The target is the transcriptional regulator ClgR from Bacillota.

Target sequence: MDNLIILIGNNLSKIRKERGLSLDQVSSLTRVSKGMLSQIEKGQKTPSVTILWKIASGLKVSISELMKNNQSHIEIISLDKSELLIEDGGRYRSGSFLPFDADTKFEVLKMELEPGCVHRSNPHTKGVKEYVLVSTGCLEMEIEDAVYKVCSGEAIVFQGDIYHTYKNSGNELVNTFILIYYPS

Starting minibinder sequence: MKLLVTVYQHGKRVTKILDGDVEAIEKDDSLKLIAEKGDRKIILAFKYENNKTTASGIEENGKKLLLHGFYMDVRFLQ

Modelled complex:
């Protein structure tokens, strides 16, 4: 548990310093004692839910911001295969590649379609834009009764809040990355 | 006490309000926020591992609130 406690403390300290606040000023905003705040920042004390509530409310941050990892400038990303969606008898596979990030407002999925795959997607949340980037093979997209062929090195952009179907009518594996942008 | 939970996953933005008595429990490099009201118990878990924070949520009766391992924004409501 020490790593999470240290993370919360580091995030609290970072938020305070970025806003130019002293411990006394944070104490006034949150109604948490200066001693307690100091111990939390140093990773020496685990805040109760009441203390978390006071800190989050007084500084107007989410619990998620207090637990955000702020460290890496460079990261190599690989697919997390533990949470794959598998359909169409195994011909359709997709999974999270980059989880949603509130700063960028997008997530990225990796999608793989075996030859013969047909996968109909329900509309995404209203206003969402979808970018499908094809790395191998040729993807066929069916959108509003029209078919678009998108091959390796190409991308298609469309409003993701409508029905759309992914197809692989070719003979090779289709590999794609799907960027999903949430405008609001 | 109420918690506002927003999840963004696979093209879906889902917002839920969890109402009840909330406690925080630390275990195994995770922080769990447990919200109880009557017979309903909802567990939100934040786990820090390998320089990454992940979040998940389940309802005790076996219904998943959201898929774990994805972004979850949790705020206290007044």
């Amino acid at each position: 548990m020490d790593n999470l406690i240290i993370l919360i403390g580091n995030n609290l300290s970072k938020i305070r310093k970025e806003r130019g606040l002293s411990l006394d000023q944070v104490s006034s905003l949150t109604r948490v004692s200066k001693g307690m705040l100091s111990q939390i920042e140093k990773g020496q004390k685990t805040p109760s839910v009441t203390i978390l509530w006071k800190i989050a409310s007084g500084l107007k941050v989410s619990i998620s911001e207090l637990m955000k990892n702020n460290q890496s400038h460079i990261e190599i990303i690989s697919l997390d295969k533990s949470e794959l969606l598998i359909e169409d008898g195994g011909r359709y596979r997709s999974g999270s590649f980059l989880p949603f990030d509130a700063d960028t407002k997008f997530e990225v999925l990796k999608m793989e379609l075996e030859p013969g795959c047909v996968h109909r997607s329900n509309p995404h949340t209203k206003g969402v834009k979808e970018y499908v980037l094809v790395s191998t093979g040729c993807l066929e997209m069916e959108i509003e009764d029209a078919v678009y062929k998108v091959c390796s090195g190409e991308a298609i952009v469309f409003q993701g809040d409508i029905y759309h179907t992914y197809k692989n009518s070719g003979n090779e594996l289709v590999n794609t990355f799907i960027l999903i942008y949430y405008p609001s | 006490m109420k918690l506002l939970v927003t999840v963004y996953q696979h093209g879906k933005r889902v917002t839920k309000i969890l109402d009840g008595d909330v406690e925080a429990i630390e275990k195994d490099d995770s922080l769990k926020l447990i919200a109880e009201k009557g017979d309903r118990k909802i567990i939100l878990a934040f786990k820090y591992e390998n320089n990454k924070t992940t979040a998940s949520g389940i309802e005790e009766n076996g219904k998943k609130l959201l898929l774990h391992g994805f972004y979850m924004d949790v705020r206290f409501l007044q």

All structures and binding outcomes here are computed predictions, not laboratory measurements.

The first variant carries the binder mutation L31Y and is predicted to bind more tightly than the starting design. Leucine at this strand 3 position contacts target Met67. Tyrosine keeps that contact, reaches target Thr46 and Leu52, and hydrogen-bonds to the backbone of Pro47. Its longer reach and polar tip plausibly explain the gain, and this variant becomes the current lead.

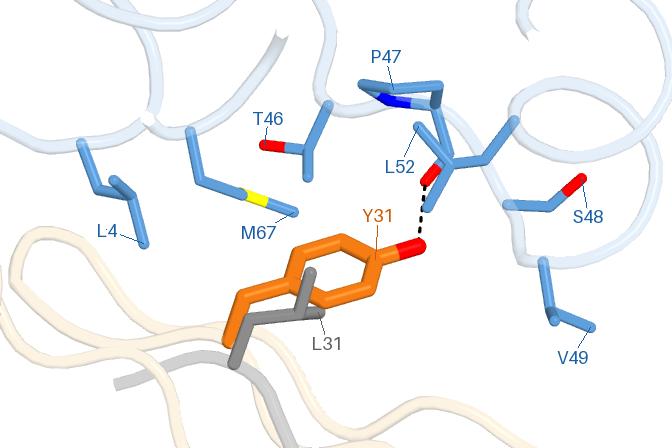
L31Y near target Thr46, Pro47, Leu52 and Met67, with the old side chain gray, the new one orange and target residues blue. Each close-up shows one of several predicted models, with close polar atoms joined by dashes; the text goes by what most predictions agree on, which may be fewer bonds.

With Y8F/K52E/M72I/F76V, predicted binding is far weaker. The binder cannot be placed reliably, so only the old contacts offer clues. Binder Phe76 sits against a largely nonpolar target patch that valine may underfill, and binder Lys52 forms a salt bridge with target Glu75 that glutamate cannot make. No single mutation can be blamed.

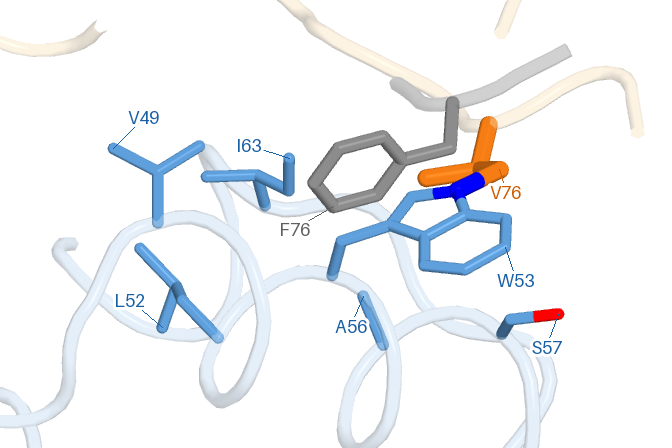
F76V among target Val49, Leu52, Trp53, Ala56 and Ile63.

Y31W is predicted to destabilize the complex. Tryptophan adds contacts with target Leu4 and Ile8 but gives up Thr46 and the hydrogen bond to Pro47. Elsewhere, binder Val74 loses its hydrogen bonds to target Ser64, suggesting that the bulkier ring shifts the fit. The current lead keeps Tyr31.

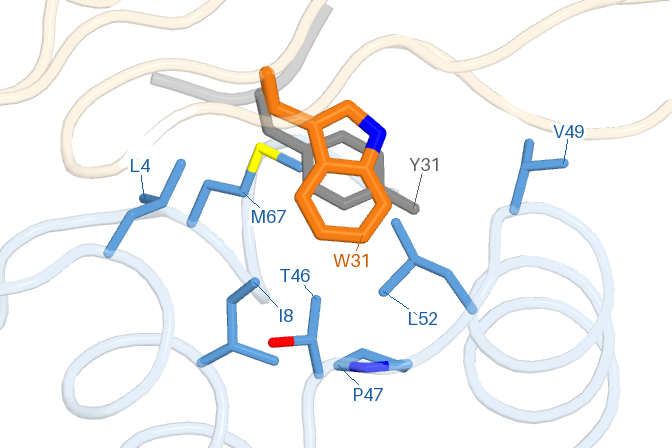
Y31W beside target Leu4, Ile8, Pro47 and Met67.

F76M, in strand 7, gives a predicted loss. The phenylalanine ring lies against target Val49, Leu52, Trp53, Ala56 and Ile63, whereas methionine only grazes Trp53. Both side chains are hydrophobic, so this helical patch appears to select for shape as well.

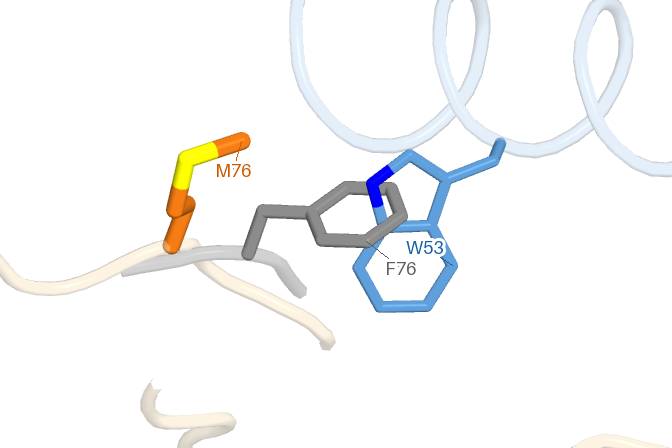
F76M near target Trp53, with the old binder laid onto the new pose.

R75Q leaves predicted binding about the same and is not kept. Arginine rests against target Ser62, while glutamine finds no lasting partner. The arginine's charge and contact seem to contribute little.

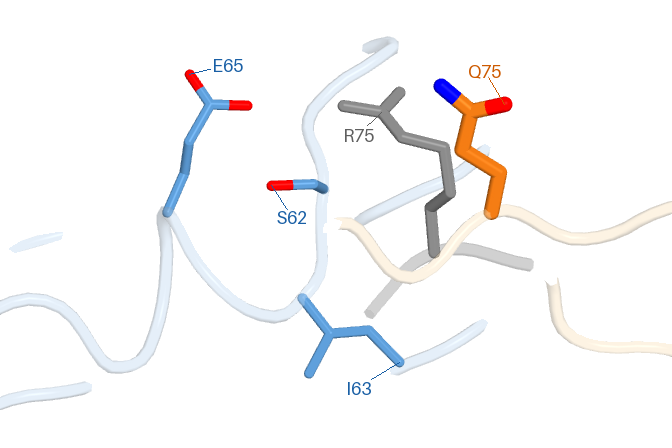
R75Q alongside target Ser62, Ile63 and Glu65.

The loop mutation G11T is predicted to be harmless, with no clear benefit. Threonine preserves backbone hydrogen bonds to target Glu107 and Thr125, touches Leu109 and Ile180, and hydrogen-bonds to His124. However, the backbone bond to target Tyr182 disappears, perhaps offsetting these additions. The current lead retains Gly11.

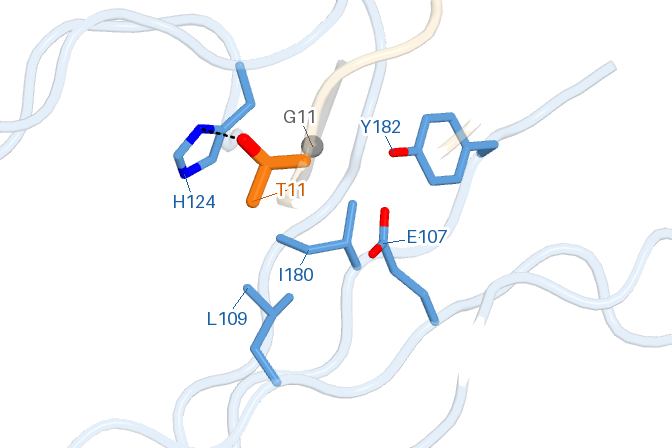
G11T amid target Glu107, Leu109, His124, Ile180 and Tyr182.

H10L/R75W is predicted to stabilize the complex. In the binder's loop, Leu10 keeps histidine's contacts with target Glu107 and Leu109 and adds Gly95. On strand 7, Trp75 spreads across target Lys60, Val61 and Ser62, where arginine meets only Ser62. Either mutation could help by burying more surface, and both are carried forward.

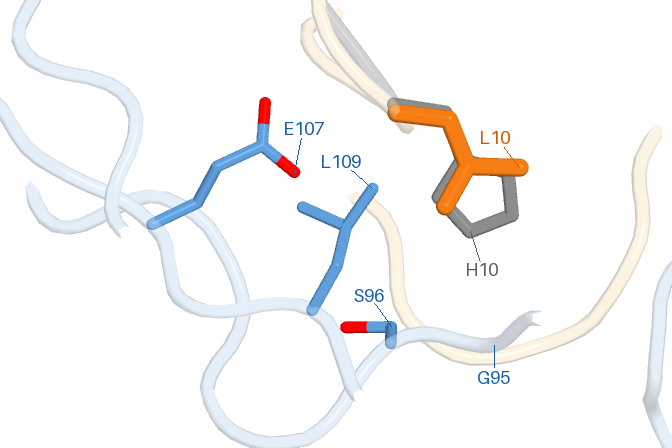
H10L near target Gly95, Glu107 and Leu109.

Predicted binding is stronger with L10H/E26F/F46W/N51G, which becomes the current lead. On binder strand 2, Phe26 retains glutamate's contact with target Thr46 and adds Leu4 and Ile5, nonpolar partners that suit an aromatic ring. On strand 4, Trp46 touches target Ile63 as well as Met67. Binder position 10 returns to histidine, giving up target Gly95, and binder Gly51 loses a backbone hydrogen bond to target Asn69. The added hydrophobic contact is a likely explanation, although this variant cannot apportion credit.

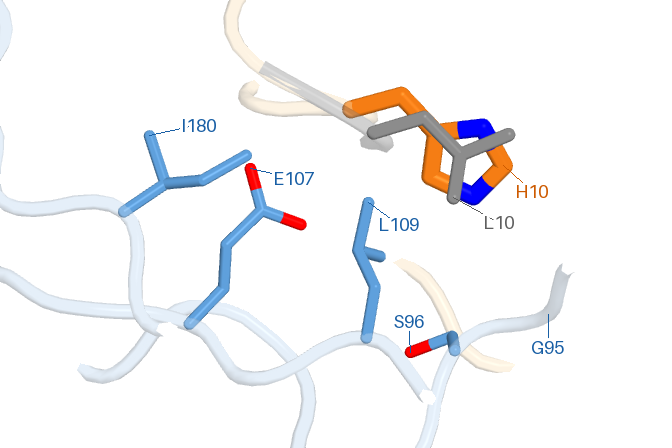
L10H with target Gly95, Glu107, Leu109 and Ile180.

Y31V/L67S brings a predicted gain, and both mutations are kept. Binder Val31 contacts target Leu4 and Met67, surrendering tyrosine's interactions with Thr46, Pro47 and Leu52. Binder position 67 has little contact before or after. Meanwhile, binder Phe26 gains target Ile8 and Pro47. One reading is that tyrosine is useful while position 26 is glutamate, but a smaller residue gives Phe26 room to settle. The paired mutation leaves this unproven.

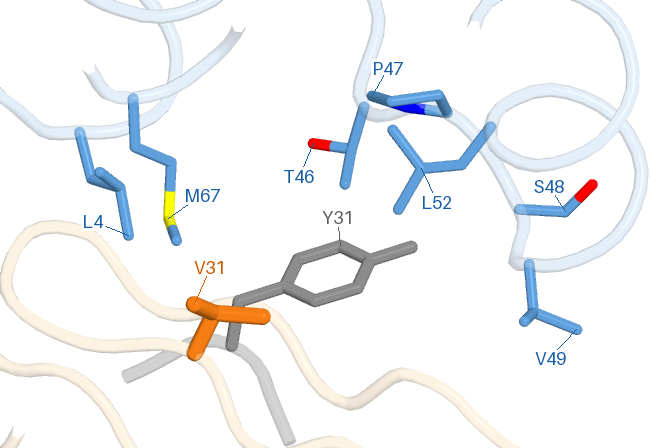
Y31V beside target Leu4, Thr46, Pro47, Leu52 and Met67.

The G69H/F76Y variant is predicted to bind far more weakly. Binder His69 gains contacts with target Asp80, Glu83 and Ser96, where glycine is scarcely engaged. Binder Tyr76, however, touches only target Trp53 and Ser57, leaving Val49, Leu52, Ala56 and Ile63. The nonpolar patch may accommodate a hydroxyl poorly, though a cost from His69 cannot be excluded.

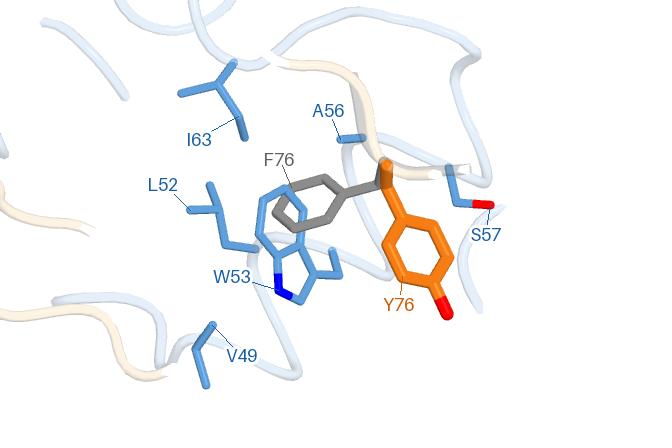
F76Y among target Val49, Leu52, Trp53, Ala56, Ser57 and Ile63.

H10R/K12R/H68K/Q78E makes little difference to predicted binding and is set aside. Binder Arg10 trades target Leu109 for Leu85 and Ser94, while binder Arg12 keeps the backbone bond to target Tyr182. Binder Lys68 replaces hydrogen bonds to target Glu83 with a salt bridge to Asp80, and the backbone of binder Glu78 bonds to target Trp53. These mostly polar exchanges may be individually small or may cancel.

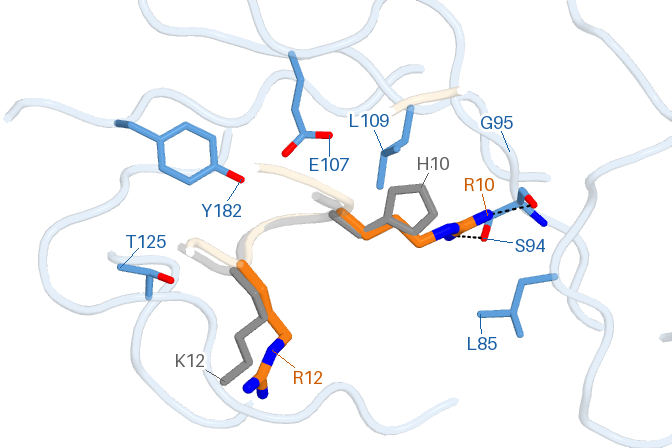
H10R and K12R near target Leu85, Ser94, Glu107 and Tyr182.

D73G is predicted to be harmful. The aspartate on strand 7 hydrogen-bonds to target Ser62 and Ser64, whereas glycine only brushes Ser64. Losing those bonds probably matters, and glycine's flexibility may also loosen the strand, since nearby binder Trp75 loses target Lys60.

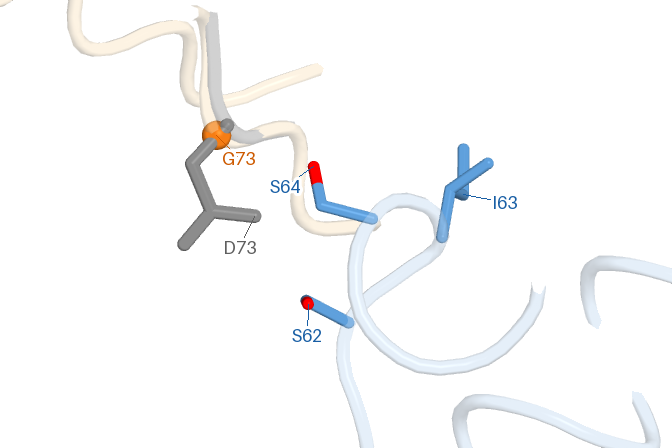
D73G opposite target Ser62, Ile63 and Ser64.

With Y48R/Q78E, predicted binding is essentially unchanged, and the current lead stands. Like tyrosine, binder Arg48 lies along target Asp2, Asn3, Leu4 and Leu7. It exchanges a hydrogen bond to Asp2 for a salt bridge and also bonds to target Asn69, while binder position 78 stays peripheral. A new salt bridge need not help, perhaps because charged groups must shed water to form it.

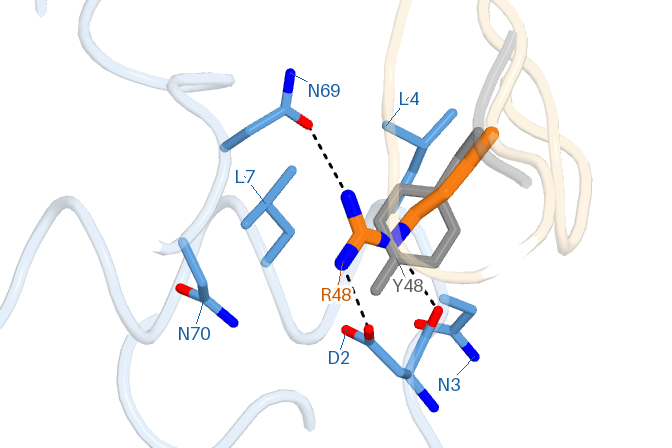
Y48R beside target Asp2, Asn3, Leu4, Leu7 and Asn69.

E23M, on strand 2, is predicted to be helpful and joins the current lead. Its own contacts do not explain why, as both glutamate and methionine merely skim target Val49. Elsewhere, binder Asp29 gains hydrogen bonds to target Asp2 and Asn3 while binder Tyr48 loses Asp2, so the effect may be indirect.

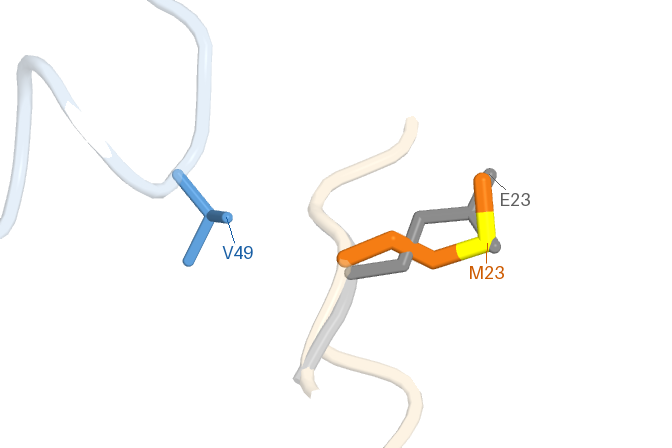
E23M near target Val49.

W75S produces a large predicted loss. Tryptophan covers target Lys60, Val61 and Ser62, but serine hardly reaches even Ser62. This single mutation shows that the model favors Trp75 in its own right. Given the similar results for arginine and glutamine, broad surface coverage seems more important here than charge.

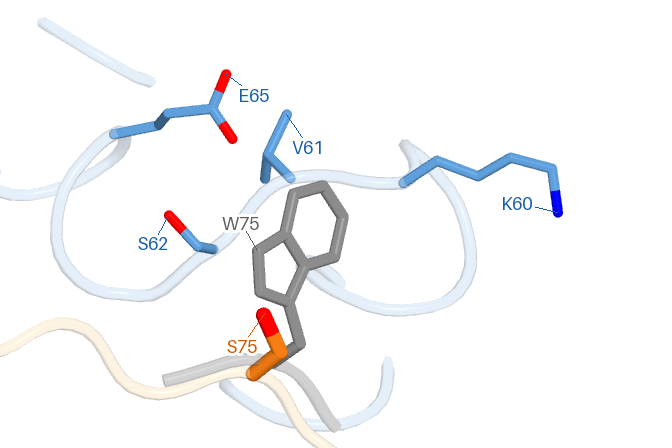
W75S alongside target Lys60, Val61 and Ser62.

The reversion W46F is predicted to weaken binding. Phenylalanine holds on to target Met67 but loses Ile63, suggesting that the larger ring bridges the two more effectively. Trp46 stays, and it may account for part of the earlier predicted gain from L10H/E26F/F46W/N51G.

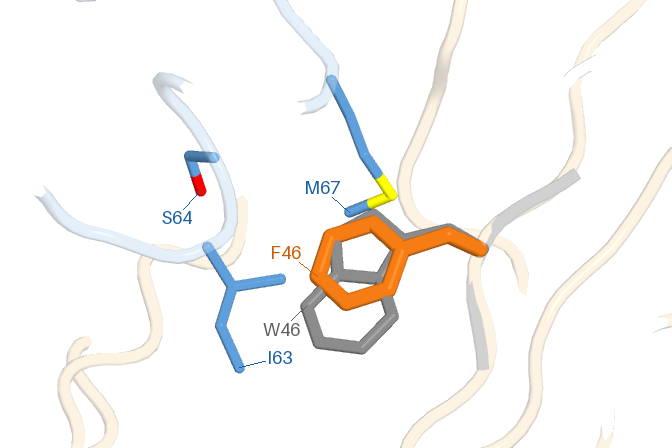
W46F next to target Ile63, Ser64 and Met67.

The best design overall is the lead formed by adding E23M. It differs from the start by E23M/E26F/L31V/F46W/N51G/L67S/R75W and is predicted to bind far more tightly, with a confidently modelled interface.

Final sequence: MKLLVTVYQHGKRVTKILDGDVMAIFKDDSVKLIAEKGDRKIILAWKYENGKTTASGIEENGKKLLSHGFYMDVWFLQ

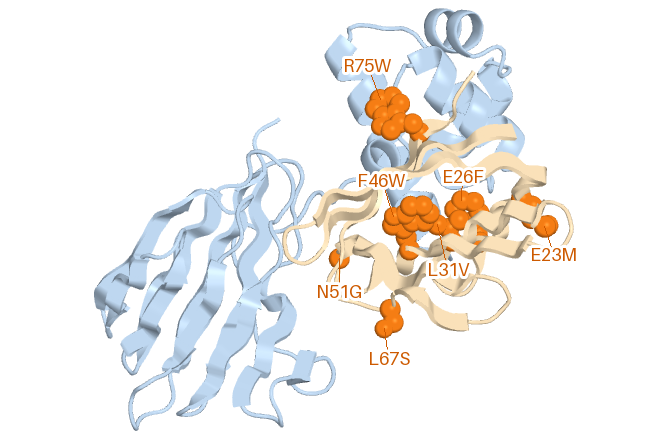
The whole final complex, with the target pale blue, the binder pale orange and side chains that differ from the start as orange spheres.

Against ClgR, the predictions favor a binder whose strand 7 runs closely along the target. Phenylalanine at 76 fits the patch formed by target Val49, Leu52, Trp53, Ala56 and Ile63. Tryptophan at 75 covers target Lys60 through Ser62, valine at 74 pairs backbones with target Ile63, and aspartate at 73 bonds to target Ser62 and Ser64.

They also favor tryptophan at binder position 46, against target Ile63 and Met67. Phenylalanine at 26 with a compact valine at 31 suits the surface around target Leu4, though neither was tested alone. Binder residues 10 to 13 contribute backbone hydrogen bonds to target Glu107, Thr125 and Tyr182, and positions 10 to 12 tolerate some side-chain variation.

The changes to avoid, by these predictions, are small residues at binder positions 73 and 75, phenylalanine at 46, tryptophan at 31 and methionine at 76. Valine and tyrosine at 76 are also suspect, although each appears only alongside other mutations. Adding salt bridges from binder positions 48 or 68 brings no predicted advantage in the combinations tried.